# Fitting a minibinder to a HAD family phosphatase

A lysine stands out on a helix of the target, a HAD family phosphatase from Puniceicoccales. It offers a binder both a charged tip and a long hydrocarbon stem, with leucines and an isoleucine close by. All structures and outcomes here are computed predictions, and none was measured.

Target sequence: MSSNSFQAIQAVIFDMDGLLLDTERLFMAAYQQAANELGLDFPEELYQSMIGHRADSSQQILRDGIAVGEHADEIIDAARRYYYTAIETKGIPLRPGVEETIEYCEREGLPMAVATSTHKALALIKLKHVGLLDRFTAVVSGDEVEHGKPAPDIYLAAGKLLDIDITRCVVLEDSPPGLKAARAAGALAIFIPDLLPDSDDTRAIAKHVYYSLNDFLEAFKKGRVGVK

Starting minibinder, 81 residues: MNMTKEELKEKVDEILKEAEEALKKAYAGNSDELKEEWDELSNVFLRYLMGYAIQNPGKEDRDFALKLFNILMKYDKKVRS

Computed backbone of the complex, before any changes:
């Protein structure tokens, strides 16, 4: 008899980019600004087609695009500069509901960790900059594990650092590889979609889908996310 | 235009000098004002360091950024003690 829904949740593990940090909308705005300077449109759908791809694949998607193709390298270079300038002058915004979710976990005595594909140096700098670093018990970065998402390594490492059975952890993720990693680790995988909508695949992997951290938090407070 | 490694080192030295002066003021027990001043100073630097690390993805440049970050964190621990 399966009784996974009866276990009390003992920790919350967060992905970073796209879940805590609104890096995708910041980068999308940078691409749109770069294209607009050339008199071109850069629709959201074009950016969405790039999400989840390696940098070289994303570059090829742009080069194959009819509206922007011959300017692709120009747009990529300018977008990177605009993104970096925005980071330096304004920083990275938080996704909605982050502060409220973290405050709740602190009040309830739930330890928290970050598990991110980003390299250690940048992950620590980003988390300190947004005032979140000291609020987490652990930060596991992509260069600290042998196999990245969708392999379970990063979430198993997070559970070990928390000294909590990973099967009693909620994982909050915005990406299919991250959801697969969480499920493979045995965690309670929760999908919070960012720019891309949920799909049959993500719904099949995730225990629950919430369309914001505030929606997750409401369900969590009511005991709907992990039961005894 | 990106900051060079030399410019980042100079900026770190400026921030740490200001932090040291702030620590001298706070030894009289006003730790909340010290924390706010430190948070403002360090946050400006973290944005520059973040921009540097994003723009320079090589292992050596990331190690350099981590080194500067760790220096800043030593003072952060002093301020919050």
């Amino acid at each position: 008899m399966s009784s996974n829904s009866f276990q009390a949740i003992q920790a919350v593990i967060f992905d970073m980019d796209g879940l805590l940090l609104d890096t995708e909308r910041l980068f999308m705005a940078a691409y749109q600004q770069a294209a607009n300077e050339l008199g071109l449109d850069f629709p959201e759908e074009l950016y969405q087609s790039m999400i989840g791809h390696r940098a070289d694949s994303s570059q090829q998607i742009l080069r194959d695009g009819i509206a922007v193709g011959e300017h692709a390298d120009e747009i990529i270079d300018a977008a990177r500069r605009y993104y970096y300038t925005a980071i330096e002058t304004k920083g990275i915004p938080l996704r909605p509901g982050v502060e409220e979710t973290i405050e709740y976990c602190e009040r309830e005595g739930l330890p928290m960790a970050v598990a991110t594909s980003t390299h250690k140096a940048l992950a620590l700098i980003k988390l300190k900059h947004v005032g979140l670093l000291d609020r987490f018990t652990a930060v596991v970065s992509g260069d600290e594990v042998e196999h990245g998402k969708p392999a379970p390594d990063i979430y198993l490492a997070a559970g070990k650092l928390l000294d909590i059975d990973i099967t009693r952890c909620v994982v909050l993720e915005d990406s299919p590889p991250g959801l697969k990693a969480a499920r493979a680790a045995g965690a309670l995988a929760i999908f919070i979609p960012d720019l891309l909508p949920d799909s049959d695949d993500t719904r099949a992997i995730a225990k629950h889908v919430y369309y914001s951290l505030n929606d997750f938090l409401e369900a969590f407070k009511k005991g709907r996310v992990g039961v005894k | 235009m990106n900051m060079t490694k030399e410019e980042l080192k100079e900026k770190v030295d400026e921030i740490l000098k200001e932090a040291e002066e702030a620590l001298k003021k706070a030894y009289a027990g006003n730790s909340d004002e010290l924390k706010e001043e430190w948070d403002e100073l360090s946050n400006v630097f973290l944005r520059y360091l973040m921009g540097y690390a994003i723009q320079n993805p090589g292992k050596e440049d990331r190690d350099f950024a981590l080194k500067l970050f760790n220096i800043l964190m030593k003072y952060d621990k002093k301020v919050r003690s």

That lysine is the target's Lys128. Each step makes one or more swaps in the incumbent, the best design so far, and is judged against it.

## Phe69 to Asn

Q: Please excuse the basic question, but what does Phe69 to Asn do to affinity for the target?

A: It sharply reduces predicted affinity, so Phe69 stays. From the binder's third helix, the ring nestles against target Leu124, Ile125, Lys128 and Leu133. With asparagine, the binder cannot be placed reliably, probably because a small polar amide is a poor cover for this greasy patch.

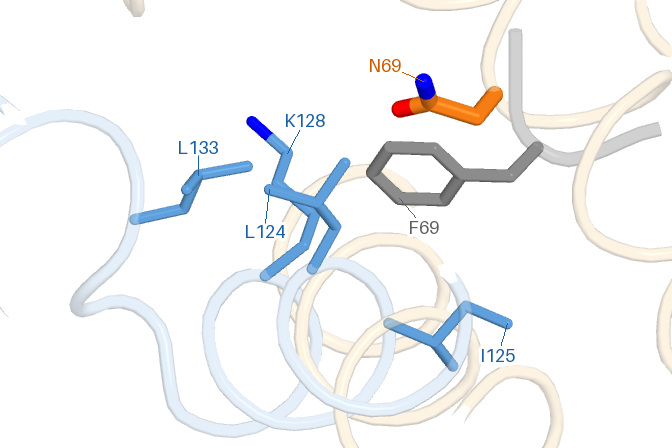
Phe69 to Asn, overlaid on the earlier pose, with the old side chain gray, the new one orange, and target Leu124, Ile125, Lys128 and Leu133 blue. The close-ups each come from a single predicted structure, whose polar contacts are dashed; the text counts only contacts that most of the models share.

## Met73 to Phe and Asp76 to Gln

Q: Is Met73 to Phe with Asp76 to Gln affinity-enhancing, affinity-reducing or neutral?

A: Affinity-reducing, by prediction, and neither swap is kept. On the binder's third helix, Met73 rests against target Lys128 while Asp76 forms a salt bridge with it. Both replacements only graze the lysine. Losing the charge pair is a plausible cause, but this step cannot separate the swaps.

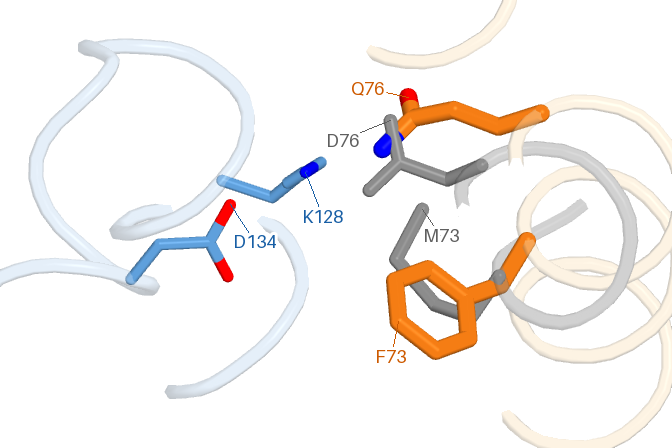
Met73 to Phe and Asp76 to Gln, beside target Lys128 and Asp134.

## Met73 to Trp

Q: What happens to affinity when Met73 to Trp is introduced?

A: Predicted affinity holds steady, and Met73 remains. The larger indole keeps methionine's contact with target Lys128 and also reaches Leu133 and Asp134. Touching more of the target does not necessarily improve a design.

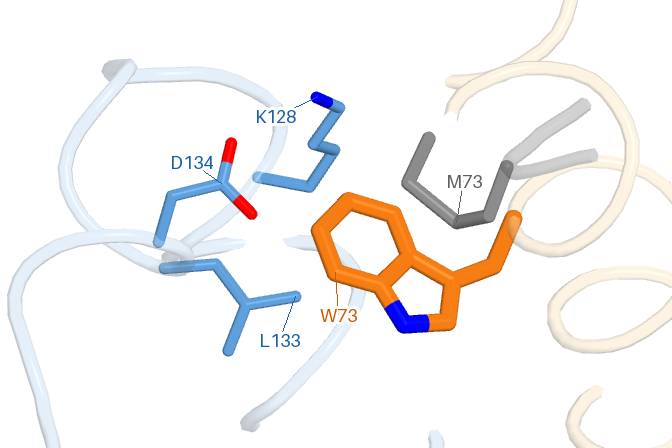
Met73 to Trp, with target Lys128, Leu133 and Asp134.

## Arg80 to Lys

Q: Which direction does affinity move with the binder's Arg80 to Lys?

A: It is predicted to stay about where it was, so the incumbent stands. This third-helix arginine puts a positive charge near target Lys128. Lysine does the same, so any repulsion presumably persists.

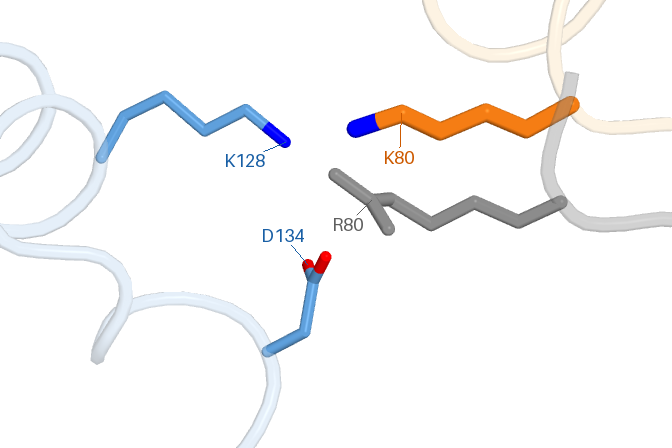
Binder Arg80 to Lys, with target Lys128 and Asp134.

## Ile54 to Val

Q: What does Ile54 to Val do to affinity?

A: It leaves modelled affinity essentially alone and is not adopted. On the binder's second helix, Ile54 lies against target Tyr83, Tyr84 and Leu122. Valine, also branched and nonpolar but a carbon smaller, keeps those partners, while binder Ala53 gains contact with Leu122.

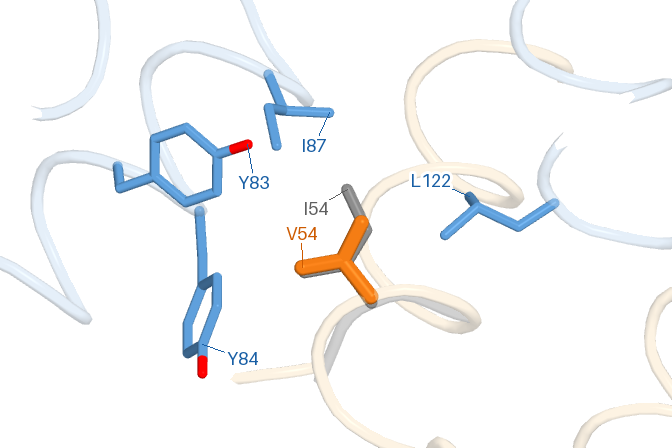
Ile54 to Val, among target Tyr83, Tyr84, Ile87 and Leu122.

## Ile54 to Phe

Q: How should Ile54 to Phe be classified: affinity-enhancing, affinity-reducing or neutral?

A: Neutral, as computed, so Ile54 stays. The ring retains target Tyr83 but trades Tyr84 and Leu122 for the target's Phe27 and Arg80. This area seems to accept nonpolar side chains of several sizes.

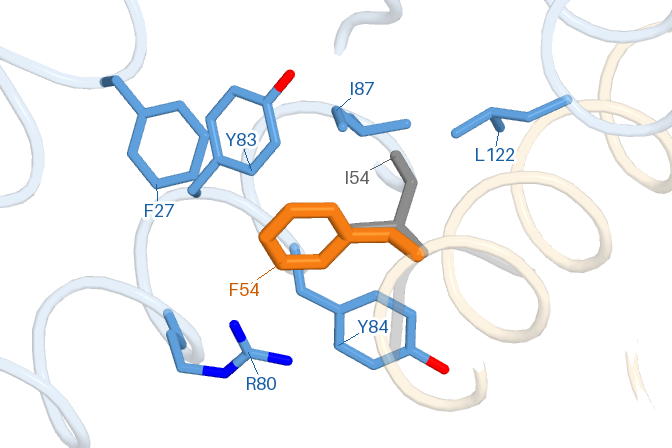
Ile54 to Phe, with target Phe27, Arg80, Tyr83, Tyr84, Ile87 and Leu122.

## Ile54 to Arg

Q: What happens to affinity when the binder takes Ile54 to Arg?

A: Predicted affinity falls steeply, and the swap is dropped. Of isoleucine's target partners, arginine keeps Tyr84 but loses Tyr83 and Leu122. Since both valine and phenylalanine are tolerated, the likely trouble is a charge on a largely nonpolar surface, more than size alone.

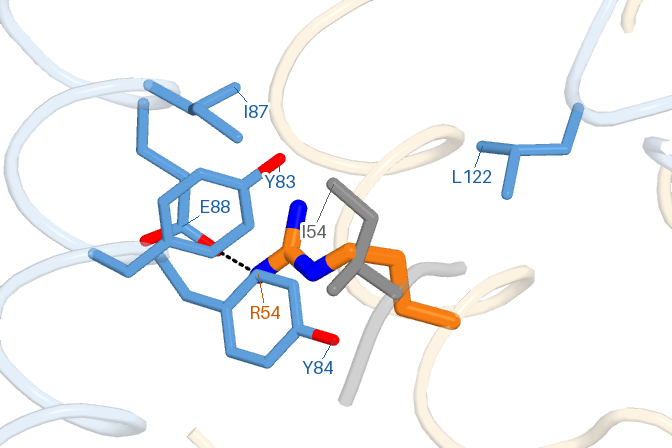
Ile54 to Arg, with target Tyr83, Tyr84, Ile87, Glu88 and Leu122.

## Tyr27 to Glu

Q: Which way does affinity move with Tyr27 to Glu?

A: Upward, in the prediction, and this variant becomes the incumbent. Position 27 is on the binder's first helix, where neither side chain makes lasting contact with the target. Elsewhere, binder Arg47 gains contact with target Lys90. The effect may be indirect, and the contacts do not establish its cause.

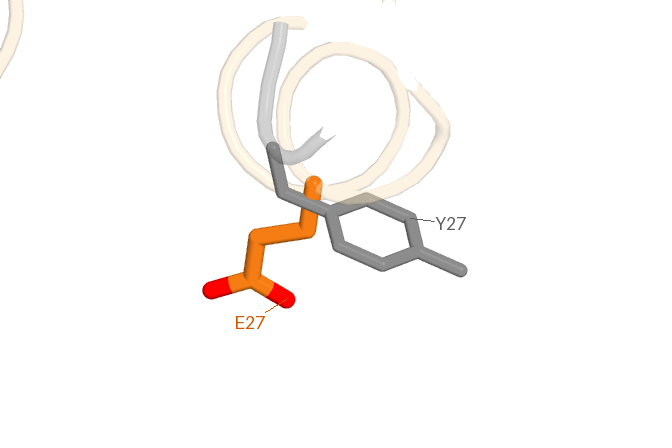
Tyr27 to Glu, with no target residue near enough to draw.

## Ala26 to Val

Q: What does Ala26 to Val do to affinity?

A: It leaves expected affinity much the same, so Ala26 remains. Neither residue engages the target steadily from this first-helix position, and the extra bulk appears to matter little.

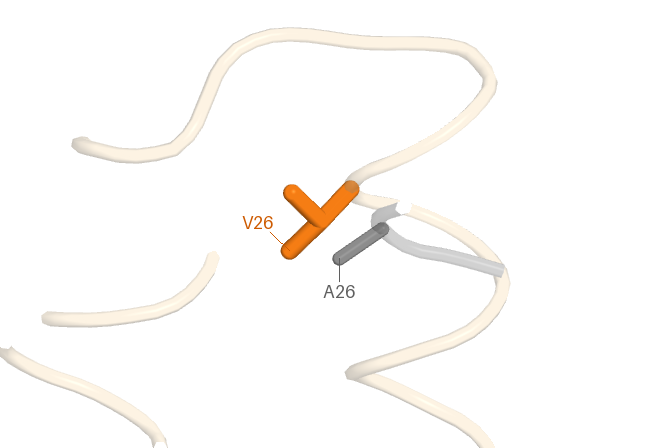
Ala26 to Val, with no target residue within drawing range.

## Leu49 to Lys

Q: Does Leu49 to Lys count as affinity-enhancing, affinity-reducing or neutral?

A: Strongly affinity-reducing, by prediction, and the incumbent stands. Leu49, on the binder's second helix, meets target Ile125, whereas the lysine variant has no dependable docked arrangement. Burying a charge against isoleucine would probably strip away its water without supplying a polar partner.

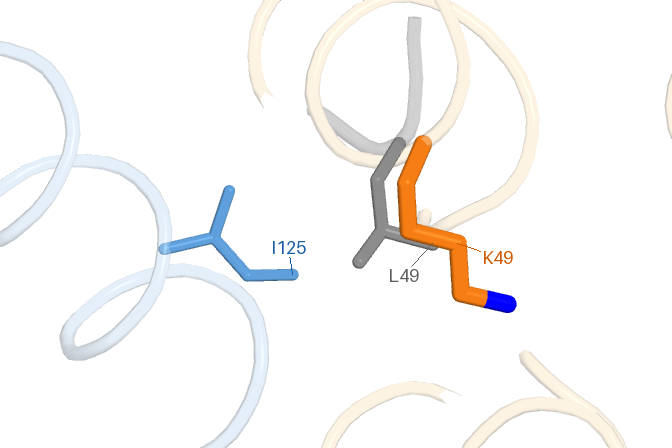
Leu49 to Lys, overlaid on the earlier pose beside target Ile125.

## Asp76 to Trp

Q: What happens to affinity when Asp76 to Trp is introduced?

A: Computed affinity falls a long way, so Asp76 stays. Tryptophan leans on target Lys128 but cannot replace the salt bridge. Binder Arg47 also loses its hydrogen bond to the backbone of target Glu88 and its contacts with Thr89 and Lys90. Together with the earlier glutamine variant, this suggests that negative charge matters here.

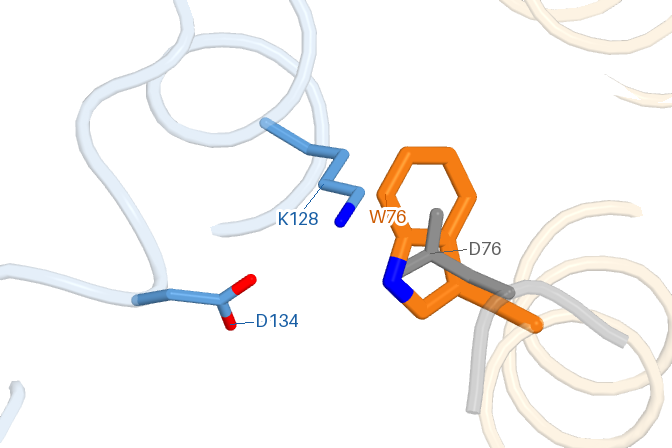
Asp76 to Trp, with target Lys128 and Asp134.

## Arg62 to Val

Q: In which direction does Arg62 to Val move affinity?

A: Far downward, as modelled, and the swap is discarded. From the binder's third helix, Arg62 lies against target His119, while valine merely brushes target Ala121. The binder shifts, and its Arg47 loses target Thr89 and Lys90. Arginine's reach may help hold the binder in position.

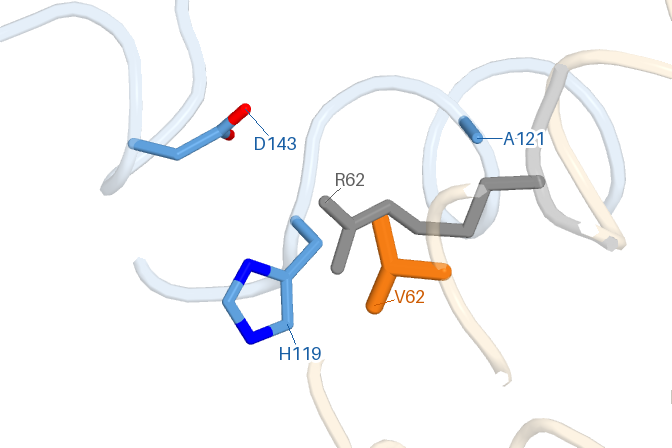
Arg62 to Val, with target His119, Ala121 and Asp143.

## Asp13 to Lys

Q: A simple question, perhaps, but what does Asp13 to Lys do to affinity?

A: It raises predicted affinity, and Lys13 joins Glu27 in the incumbent. Neither the old nor the new side chain has a consistent target partner on this first helix of the binder, yet contacts change elsewhere. Binder Ile54 gains target Arg80, and binder Gln55 gains target Arg81. Binder Arg47 forms a backbone hydrogen bond with target Tyr84 while letting go of Glu88 and Thr89. How the charge reversal brings this about is unclear.

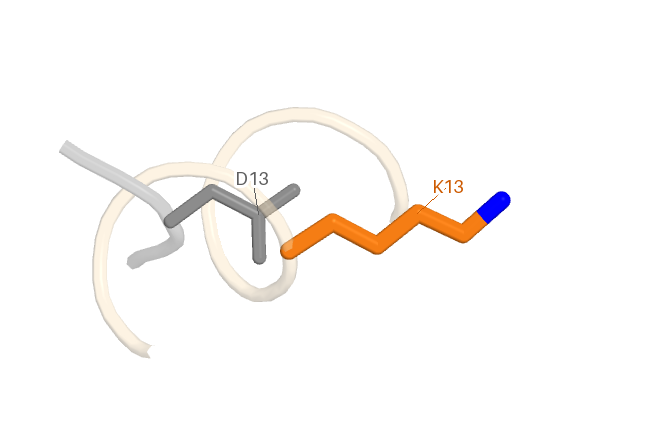
Asp13 to Lys, with no target residue close enough to show.

## Leu23 to Met and Leu72 to Phe

Q: Is Leu23 to Met with Leu72 to Phe affinity-enhancing, affinity-reducing or neutral?

A: Affinity-enhancing, by prediction, and both swaps enter the incumbent. Neither leucine contacts the target steadily, nor does Met23 on the first helix. On the third, Phe72 now settles against target Lys128. Binder Arg47 also gains a salt bridge with target Glu88, and binder Met50 contacts target Lys126. A ring against the lysine's stem could explain the gain, but neither swap is tested alone.

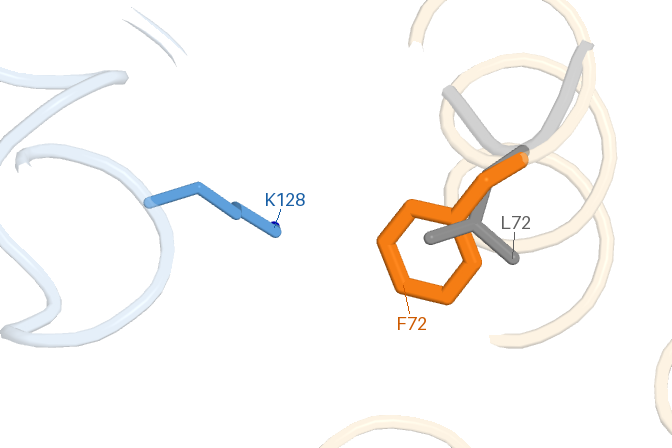
Leu72 to Phe, beside target Lys128.

## Tyr48 to Met

Q: What happens to affinity with Tyr48 to Met?

A: Predicted affinity falls, so Tyr48 stays. Either side chain only skims target Tyr84 from the binder's second helix, but the swap costs binder Met50 its contact with target Lys126. The direct contacts explain little, though tyrosine may help support the neighbouring interface.

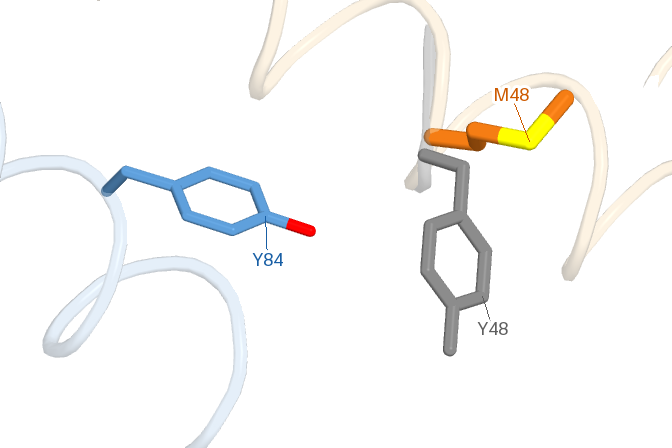
Tyr48 to Met, beside target Tyr84.

## The resulting design

The best design carries Asp13 to Lys, Leu23 to Met, Tyr27 to Glu and Leu72 to Phe. It is predicted to bind far better than the start, and its interface is modelled with confidence.

Final sequence: MNMTKEELKEKVKEILKEAEEAMKKAEAGNSDELKEEWDELSNVFLRYLMGYAIQNPGKEDRDFALKLFNIFMKYDKKVRS

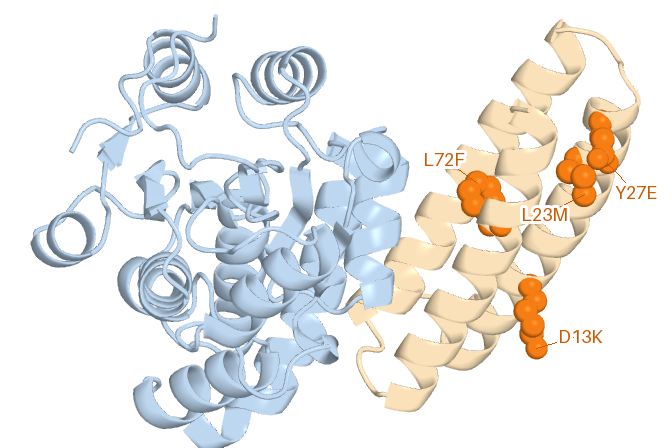
The whole final complex, with the target pale blue, the binder pale orange, and side chains that differ from the start as orange spheres.

## What this target wants

The predictions favor a nonpolar face built from the binder's second and third helices. Leu49, Met50 and Phe69 gather around target Ile125. Binder position 54, by target Tyr83, accepts isoleucine, valine or phenylalanine.

At target Lys128, they favor an acidic partner, binder Asp76, with nonpolar company from Leu46, Phe69, Phe72 and Met73. Long, charged side chains serve elsewhere: in the best design, binder Arg47 pairs with target Glu88, and binder Arg62 rests on target His119 while pairing with Asp143. Away from the contact surface, binder Lys13 and Glu27 are favored for reasons that remain uncertain.

The predictions argue against a positive charge at binder position 49 or 54, a small polar residue at 69, giving up the acid at 76, shortening Arg62 to valine, and exchanging Tyr48 for methionine.